# Shaping a nanobody against the methyltransferase RsmD

The target was RsmD, a 16S rRNA (guanine(966)-N(2))-methyltransferase from a marine metagenome. The site comprised a short stretch of helix, the loop following it and neighbouring strands. The binder was a 112-residue nanobody.

Target sequence: MGAIGQDLIGAHVLDLFAGSGALGLEALSRGASSVVFVERSRRALATLRANVQLLDAESRVTVIANDATSFAKSLTSGAYDLALADPPYGRGLASYLIEIFRKSEFASQLWVEHPRTDLMPEFPGLRQRKYGHTVISIVEANP

Starting nanobody: EVQLVESGGGLVQAGGSLRLSCVASGIISRRSQLAWYRQPPGNERDWVATINYTNSVDADSVKGRFTVSRDNAKNTLYLQMNSLEPEDTATYYCWDIRRAIWGQGTLVTVSS

In silico complex, binder last:
């Protein structure tokens, strides 16, 4: 996912549905000061921890073995500067995460990757960037 | 380095109350979120409540019975637990969300 084209200098980043850690590790390369990764799969956690170690990123990374939507529900407003998510397709998780975010605004921005075929809520604060079959939905918290 | 130390656990009869404390070393910023989790015997850690500088949110299982609060001058997080039930028996942990740091835990046992 190369859609994040901005500097993240000093940002506290949350990577929900972390998988191998590609999104959060990219955020570190763009200047993020820390990344919290949330992933529930034992196989994915092993890969993620190995990638963090390979990149000598341990001091800026926290890995949480948990369900991503359960973790998001435990947050109140302003927990992070940026939340990133690339949920598994076909389960409605992208739209569900956006609804969680609309209620609590747990980050300054939420970026969710999903296929073009997902049914997404329509509201004025939802922005989208389209990249072939993939969409990035972007929601900002109110100041 | 931030450390979290919980206290206030113990044995209490059903229907009783306890107040847990979590003292944080170091400065807790306005952007910090602190949470209580609990781990019942033989089970995973479950979220209980989270508080930031201005707002809190509670798990449905404890709504109306538990109240989270903080004293920023003392770097202390509190959990007031009322109307305790045997199902509330667990080790209670304090959690700094941004730093992902756990305390050592304090055991609460609710007898019937």
């Amino acid at each position: 996912m190369g859609a994040i084209g901005q500097d993240l200098i000093g940002a506290h980043v949350l990577d929900l549905f972390a998988g191998s850690g590609a999104l959060g590790l990219e955020a570190l390369s763009r200047g993020a000061s820390s990344v919290v990764f949330v992933e529930r799969s034992r196989r994915a956690l092993a890969t993620l921890r190995a990638n963090v170690q390979l990149l000598d990123a341990e001091s800026r990374v926290t890995v949480i073995a948990n369900d991503a939507t359960s973790f998001a529900k435990s947050l109140t407003s302003g927990a992070y500067d940026l939340a990133l998510a690339d949920p598994p397709y076909g389960r409605g998780l992208a739209s569900y995460l956006i609804e969680i975010f609309r209620k609590s605004e747990f980050a300054s921005q939420l970026w969710v990757e999903h296929p073009r075929t997902d049914l997404m809520p329509e509201f004025p604060g939802l922005r989208q960037r389209k990249y072939g079959h993939t969409v990035i939905s972007i929601v900002e918290a109110n100041p | 380095e931030v450390q979290l130390v919980e206290s206030g656990g113990g044995l209490v009869q059903a229907g009783g109350s306890l107040r847990l404390s979590c003292v944080a070393s170091g400065i807790i910023s306005r952007r910090s979120q602190l949470a209580w989790y609990r781990q019942p015997p033989g089970n995973e850690r479950d979220w209980v409540a989270t508080i930031n500088y201005t707002n809190s949110v509670d798990a449905d299982s404890v709504k109306g019975r538990f109240t989270v609060s903080r004293d920023n001058a003392k770097n202390t997080l509190y959990l007031q637990m009322n109307s305790l039930e045997p199902e509330d028996t667990a080790t209670y942990y304090c959690w700094d969300i941004r730093r992902a740091i756990w305390g050592q835990g304090t055991l609460v046992t609710v007898s019937s």

Residues are numbered sequentially along each chain, not by an antibody scheme, and all mutations are in the binder. Every structure and change in binding described here was computed, not measured.

## 1. R31K+Q33W+R98M

Relative to the starting design, R31K+Q33W+R98M was predicted to bind far more weakly. In the binder, Arg31 had formed a salt bridge with target Asp81, Gln33 had hydrogen-bonded to target Thr76 and Ser77, and Arg98 to target His12 and Ala79. The candidate could not be placed reliably, perhaps because so many polar anchors changed together. The starting design remained the current lead.

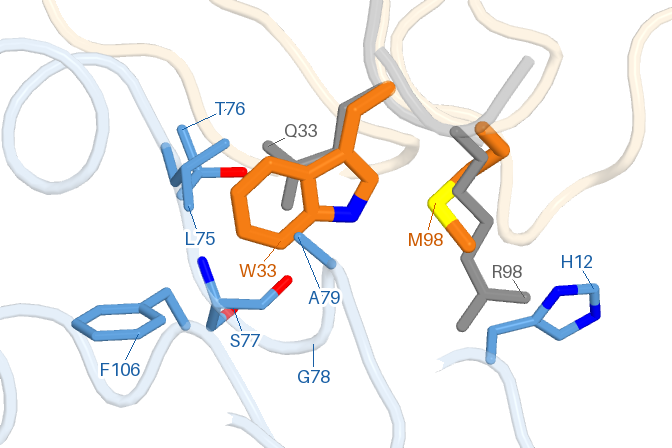
Q33W and R98M laid onto the earlier pose near target His12 and Thr76, with old side chains gray, new ones orange and target residues blue. Only one of the repeated predictions is pictured each time, with dashes for its possible hydrogen bonds; only those that persist from model to model count as bonds in the text.

## 2. Y53S+N55I+I97V

Y53S+N55I+I97V was an affinity-enhancing change in the model and became the current lead. Binder position 53 made no steady contact, and 55 only grazed the target, before and after. In CDR3, Val97 still packed against target Tyr80 but lacked isoleucine's Leu75 contact and backbone hydrogen bond. Binder Arg98 also lost its bond to target His12. These contacts did not explain the gain.

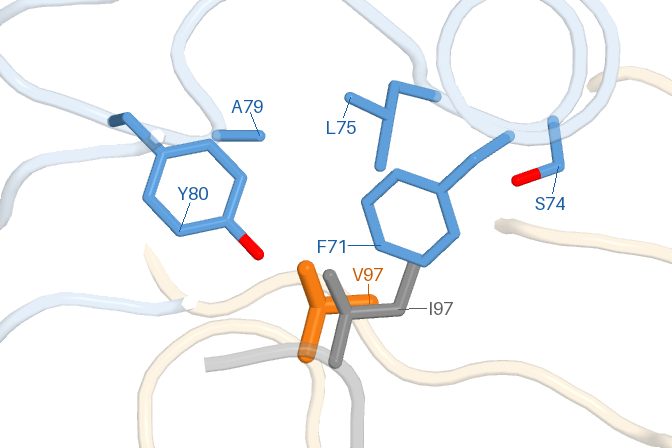
I97V beside target Leu75 and Tyr80.

## 3. N52L+A100T

The predicted interface of N52L+A100T was worse than that of the current lead, which was kept. Binder Asn52 in CDR2 had hydrogen-bonded to target Thr76 and Ser77, whereas leucine, with no polar group, hardly reached them. Binder Thr100 traded alanine's contact with target Thr62 for Ser59, Arg60 and Val61. The lost hydrogen bonds may have outweighed the new contacts.

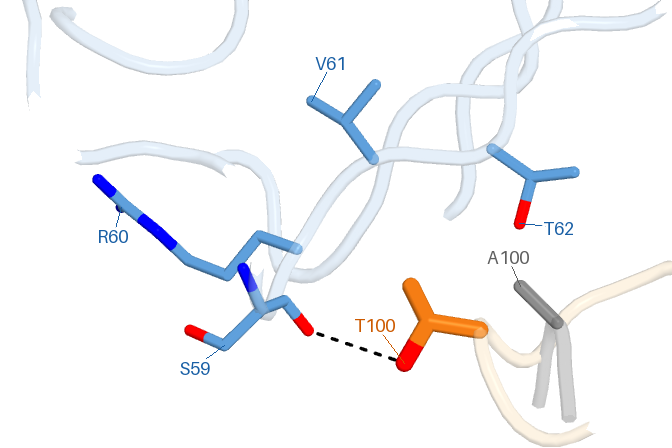
A100T near target Ser59 to Thr62, with the old binder laid onto the new pose.

## 4. V97M+A100Q

V97M+A100Q was predicted to be strongly affinity-lowering and was dropped. The binder's Val97 and Ala100 had rested against target Tyr80 and Thr62, respectively. Two longer, flexible side chains may have been hard to seat there, but no dependable pose emerged to show this.

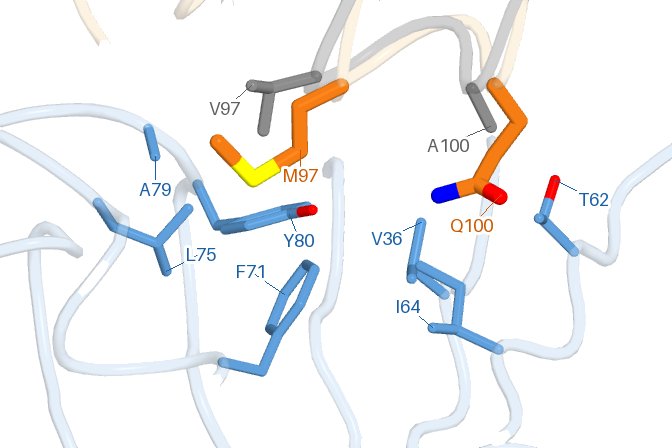
A100Q and V97M laid onto the earlier pose near target Thr62 and Tyr80.

## 5. V57K+A100G

Judged against the current lead, V57K+A100G conferred improved predicted binding and replaced it. Binder Val57 had only packed against target Thr76. Lysine kept that contact, added Leu75 and hydrogen-bonded to the backbone of target Lys73 and Leu75, a role suited to its long chain and amino tip. Binder Gly100 replaced packing on target Thr62 with a backbone hydrogen bond, and binder Trp95 gained target Val36. Either mutation could have driven the gain.

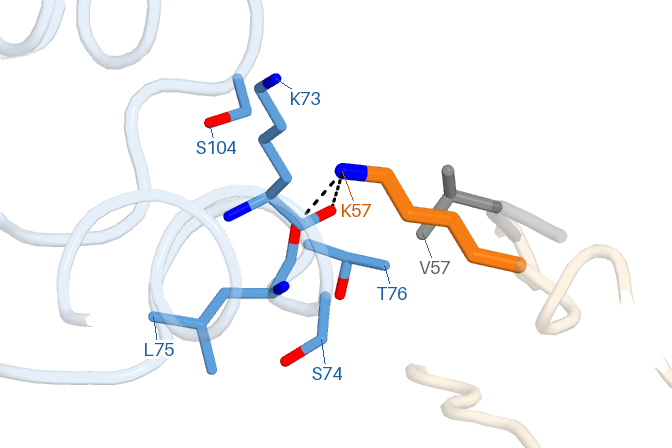
V57K beside target Lys73, Leu75 and Thr76.

## 6. Q33L+I55V+G100P

With Q33L+I55V+G100P, predicted binding deteriorated sharply, and the lead stood. No convincing complex was found. Leucine could not reproduce the hydrogen bonds from binder Gln33 to target Thr76 and Ser77, and valine shortened binder Ile55, which now packed on Thr76. Proline, rigid and lacking an amide hydrogen, may have disrupted the backbone bond from binder Gly100 to target Thr62.

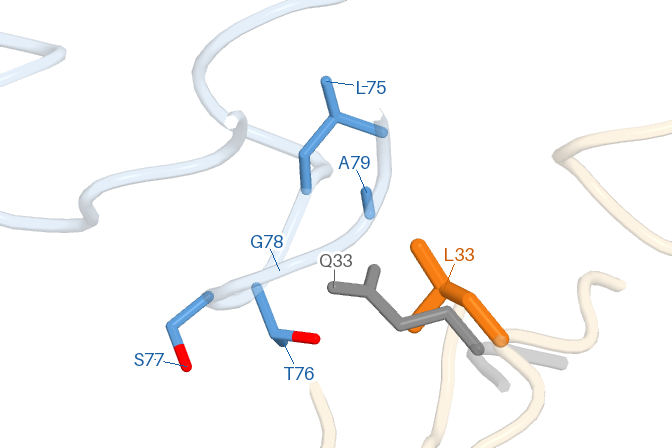
Q33L beside target Thr76, Ser77 and Ala79.

## 7. I55T+K57W+R98Y

I55T+K57W+R98Y was modelled as a strongly affinity-reducing change and was discarded. Binder Arg98 had lain against target His12, Ala79 and Tyr80 and formed a salt bridge with Asp81, which uncharged tyrosine could not do. The mutations also removed the amino group of binder Lys57 and made position 55 more polar beside target Thr76. With the pose unresolved, the cause remained uncertain.

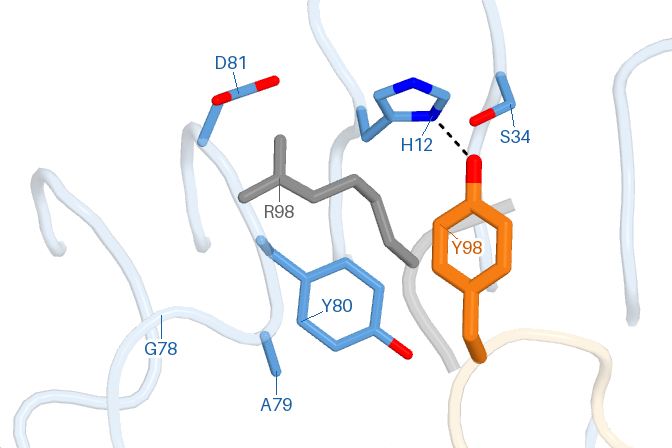
R98Y near target His12, Ala79 and Asp81.

## 8. Q33W+N52T

The interface of Q33W+N52T was predicted to be far worse than that of the current lead, which was retained. Binder Gln33 and Asn52 had both hydrogen-bonded to target Thr76 and Ser77. A bulky indole and a shorter, branched side chain probably matched this polar loop poorly, although the model settled on no clear pose.

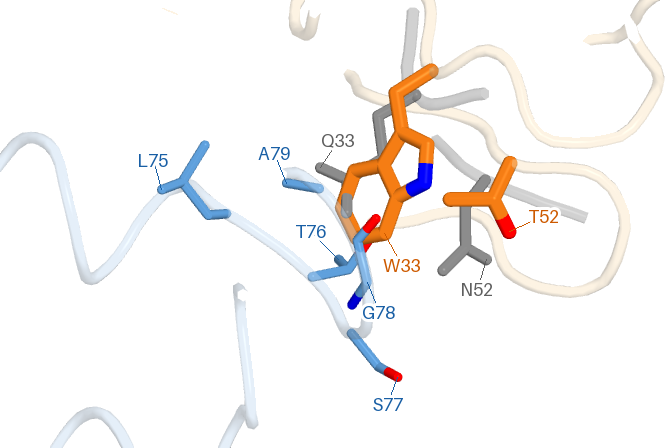
Q33W and N52T beside target Thr76 and Ser77.

## 9. V97S+R99T

V97S+R99T came out as strongly affinity-lowering in the prediction and was set aside. Binder Val97 had packed against target Tyr80 and bonded to it through the backbone, while binder Arg99 had only brushed target His12 and Ser34. The candidate had no trustworthy pose. Serine's lack of nonpolar surface was a plausible cause, though R99T could not be excluded.

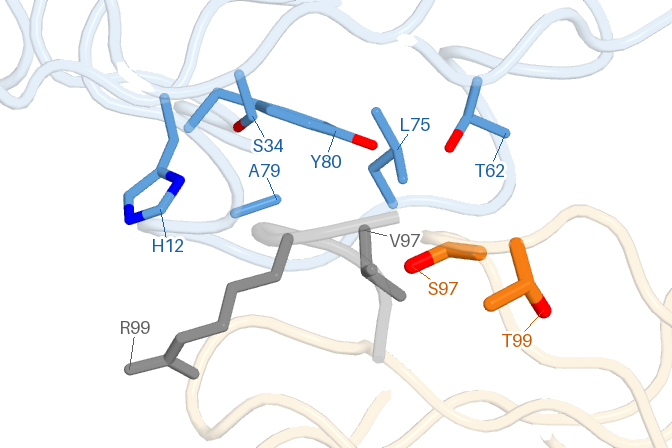
V97S and R99T near target His12, Ser34 and Tyr80.

## 10. D58Y+V97I

Against the current lead, D58Y+V97I conferred much weaker predicted binding and was not kept. Binder position 58 made no steady contact with either side chain. Binder Ile97 preserved the interactions with target Tyr80 and added Leu75, while binder Lys57 stopped packing on Leu75. So small an exchange did not account for so large a loss.

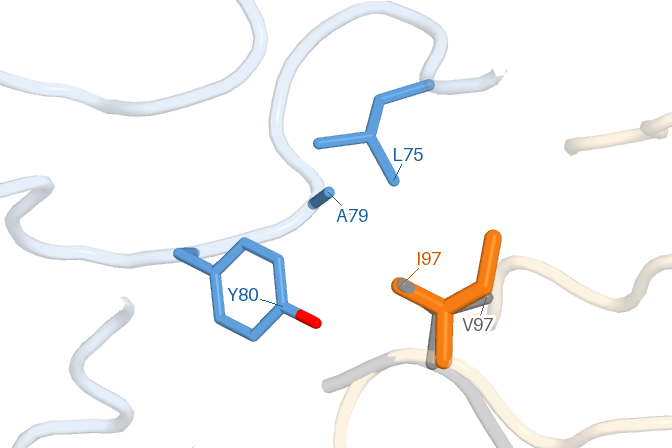
V97I beside target Leu75 and Tyr80.

## 11. R31S+Q33S+V97Y

With R31S+Q33S+V97Y, predicted binding improved, giving a new lead. Where valine had touched only target Tyr80, binder Tyr97 packed against Phe71, Ser74, Leu75 and Tyr80 and hydrogen-bonded to Ser74. An aromatic ring with a hydroxyl tip suited this nonpolar patch with a polar edge. Binder Arg31 had already lost steady contact, and Ser31 made none. Binder Ser33 kept only a hydrogen bond to target Thr76. Tyrosine was the likeliest contributor, though it was not tested alone.

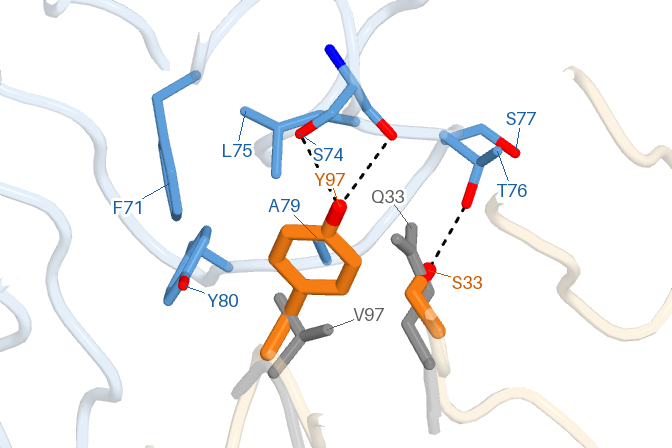
V97Y and Q33S near target Phe71, Ser74, Thr76 and Tyr80.

## 12. S33Y+N52H+K57S

S33Y+N52H+K57S was computed to be a strongly affinity-reducing change, so the lead was unchanged. All three binder positions had contacted target Thr76. Rings at 33 and 52 may have crowded that loop, and serine at 57 was probably too short for lysine's bonds to the backbone of target Lys73 and Leu75. No reliable pose was available to check either idea.

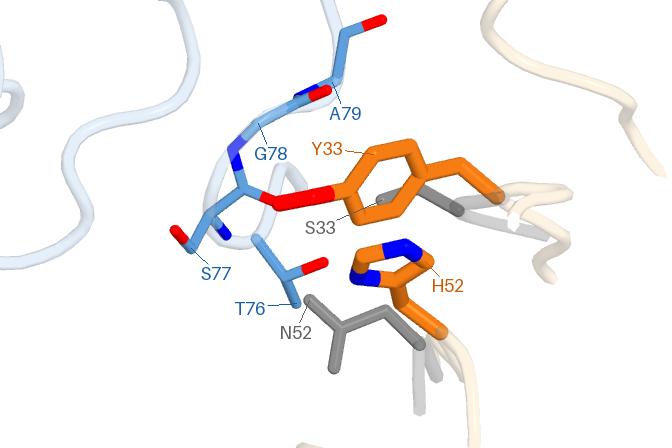
S33Y and N52H beside target Thr76 and Ser77.

## 13. T50L+K57L+Y97L

The modelled interface of T50L+K57L+Y97L was far poorer than that of the current lead, and the candidate was dropped. Binder Thr50 and Tyr97 had hydrogen-bonded to target Ser74, and binder Lys57 to the backbone on either side of it. Leucine side chains could make none of these bonds, which may explain why the binder found no clear position.

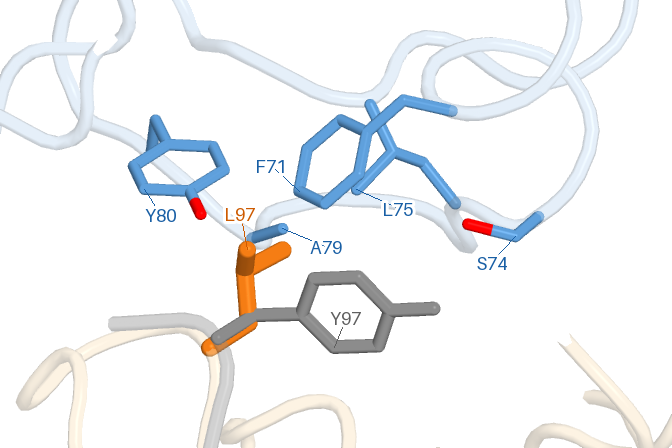
Y97L laid onto the earlier pose near target Phe71, Ser74 and Tyr80.

## 14. N52Y+W95A+R98Q

N52Y+W95A+R98Q was predicted to be strongly affinity-lowering and was not carried forward. Binder Trp95 had covered target Val36, Thr62 and Ile64, a surface too broad for alanine. Glutamine removed the charge that paired binder Arg98 with target Asp81, and tyrosine replaced the compact Asn52 beside target Thr76. Any of these could have left the pose uncertain.

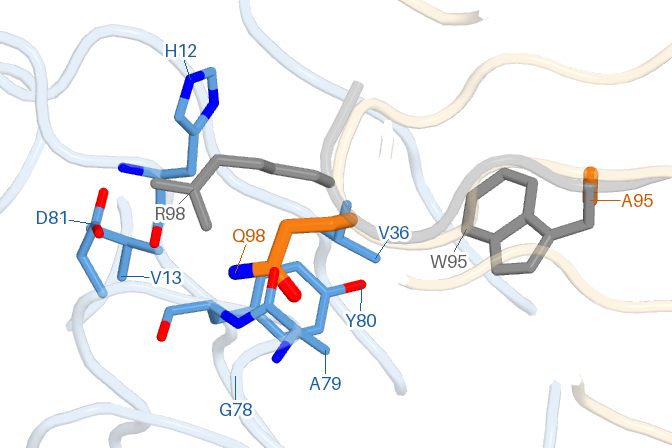
R98Q and W95A laid onto the earlier pose near target His12, Val36 and Asp81.

## 15. S33Q+N52D

Judged against the current lead, S33Q+N52D conferred better predicted binding and was adopted. The restored binder Gln33 reached further than serine, hydrogen-bonding to the backbone of target Thr76 and Ser77 and packing against Thr76 and Ala79. Binder Asp52 kept a hydrogen bond to Thr76 but lost those to Ser77, and binder Thr50 and Lys57 lost some packing. Glutamine's contacts plausibly outweighed these losses, but the two mutations were not separated.

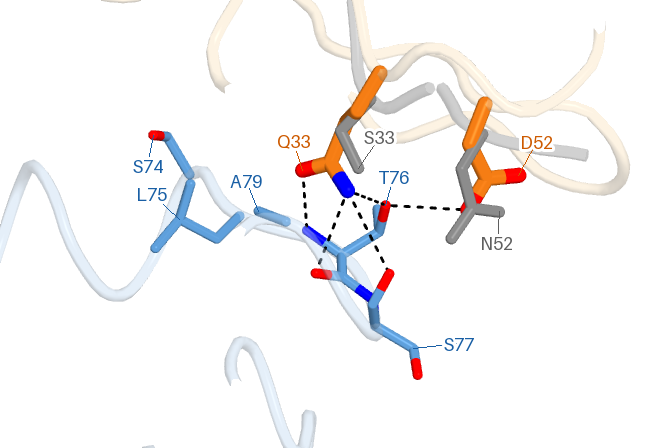
S33Q and N52D beside target Thr76, Ser77 and Ala79.

## What this target wants from a binder

The best design was candidate 15, which carried R31S+N52D+Y53S+N55I+V57K+I97Y+A100G relative to the start. It was predicted to bind far better, with a confidently modelled interface.

Final nanobody: EVQLVESGGGLVQAGGSLRLSCVASGIISRSSQLAWYRQPPGNERDWVATIDSTISKDADSVKGRFTVSRDNAKNTLYLQMNSLEPEDTATYYCWDYRRGIWGQGTLVTVSS

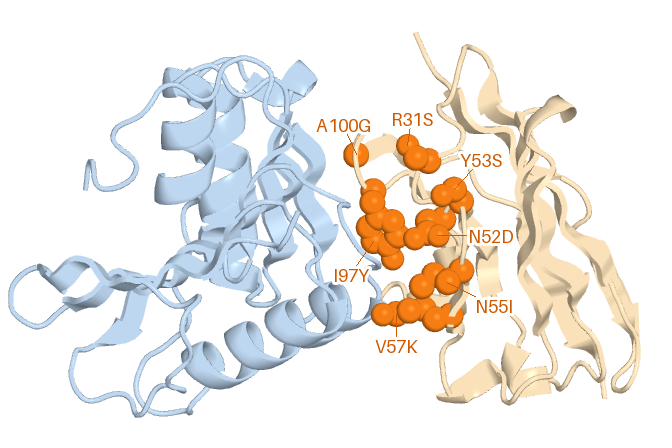
The final complex, with the target pale blue, the binder pale orange and side chains that differ from the start as orange spheres.

Along target Lys73 to Ser77, the predictions favored hydrogen-bonding side chains: binder Gln33, Thr50, Asp52 and Lys57, with Ile55 packing on target Thr76. In CDR3, they favored Tyr97 against target Phe71, Ser74, Leu75 and Tyr80, Trp95 over target Val36, Thr62 and Ile64, and a positively charged Arg98 beside target His12 and Asp81. Binder Gly100 bonded to target Thr62 through its backbone. The binder's framework added Tyr37 and Trp47 at target Ser74, Arg45 at Asn66 and Trp102 at Ile64.

The predictions disfavored candidates with rings or leucine at binder positions 33 and 52, replacements for Arg98 or Lys57, alanine at 95, or anything larger than alanine at 100. Because every candidate combined mutations, these preferences were inferences rather than isolated effects.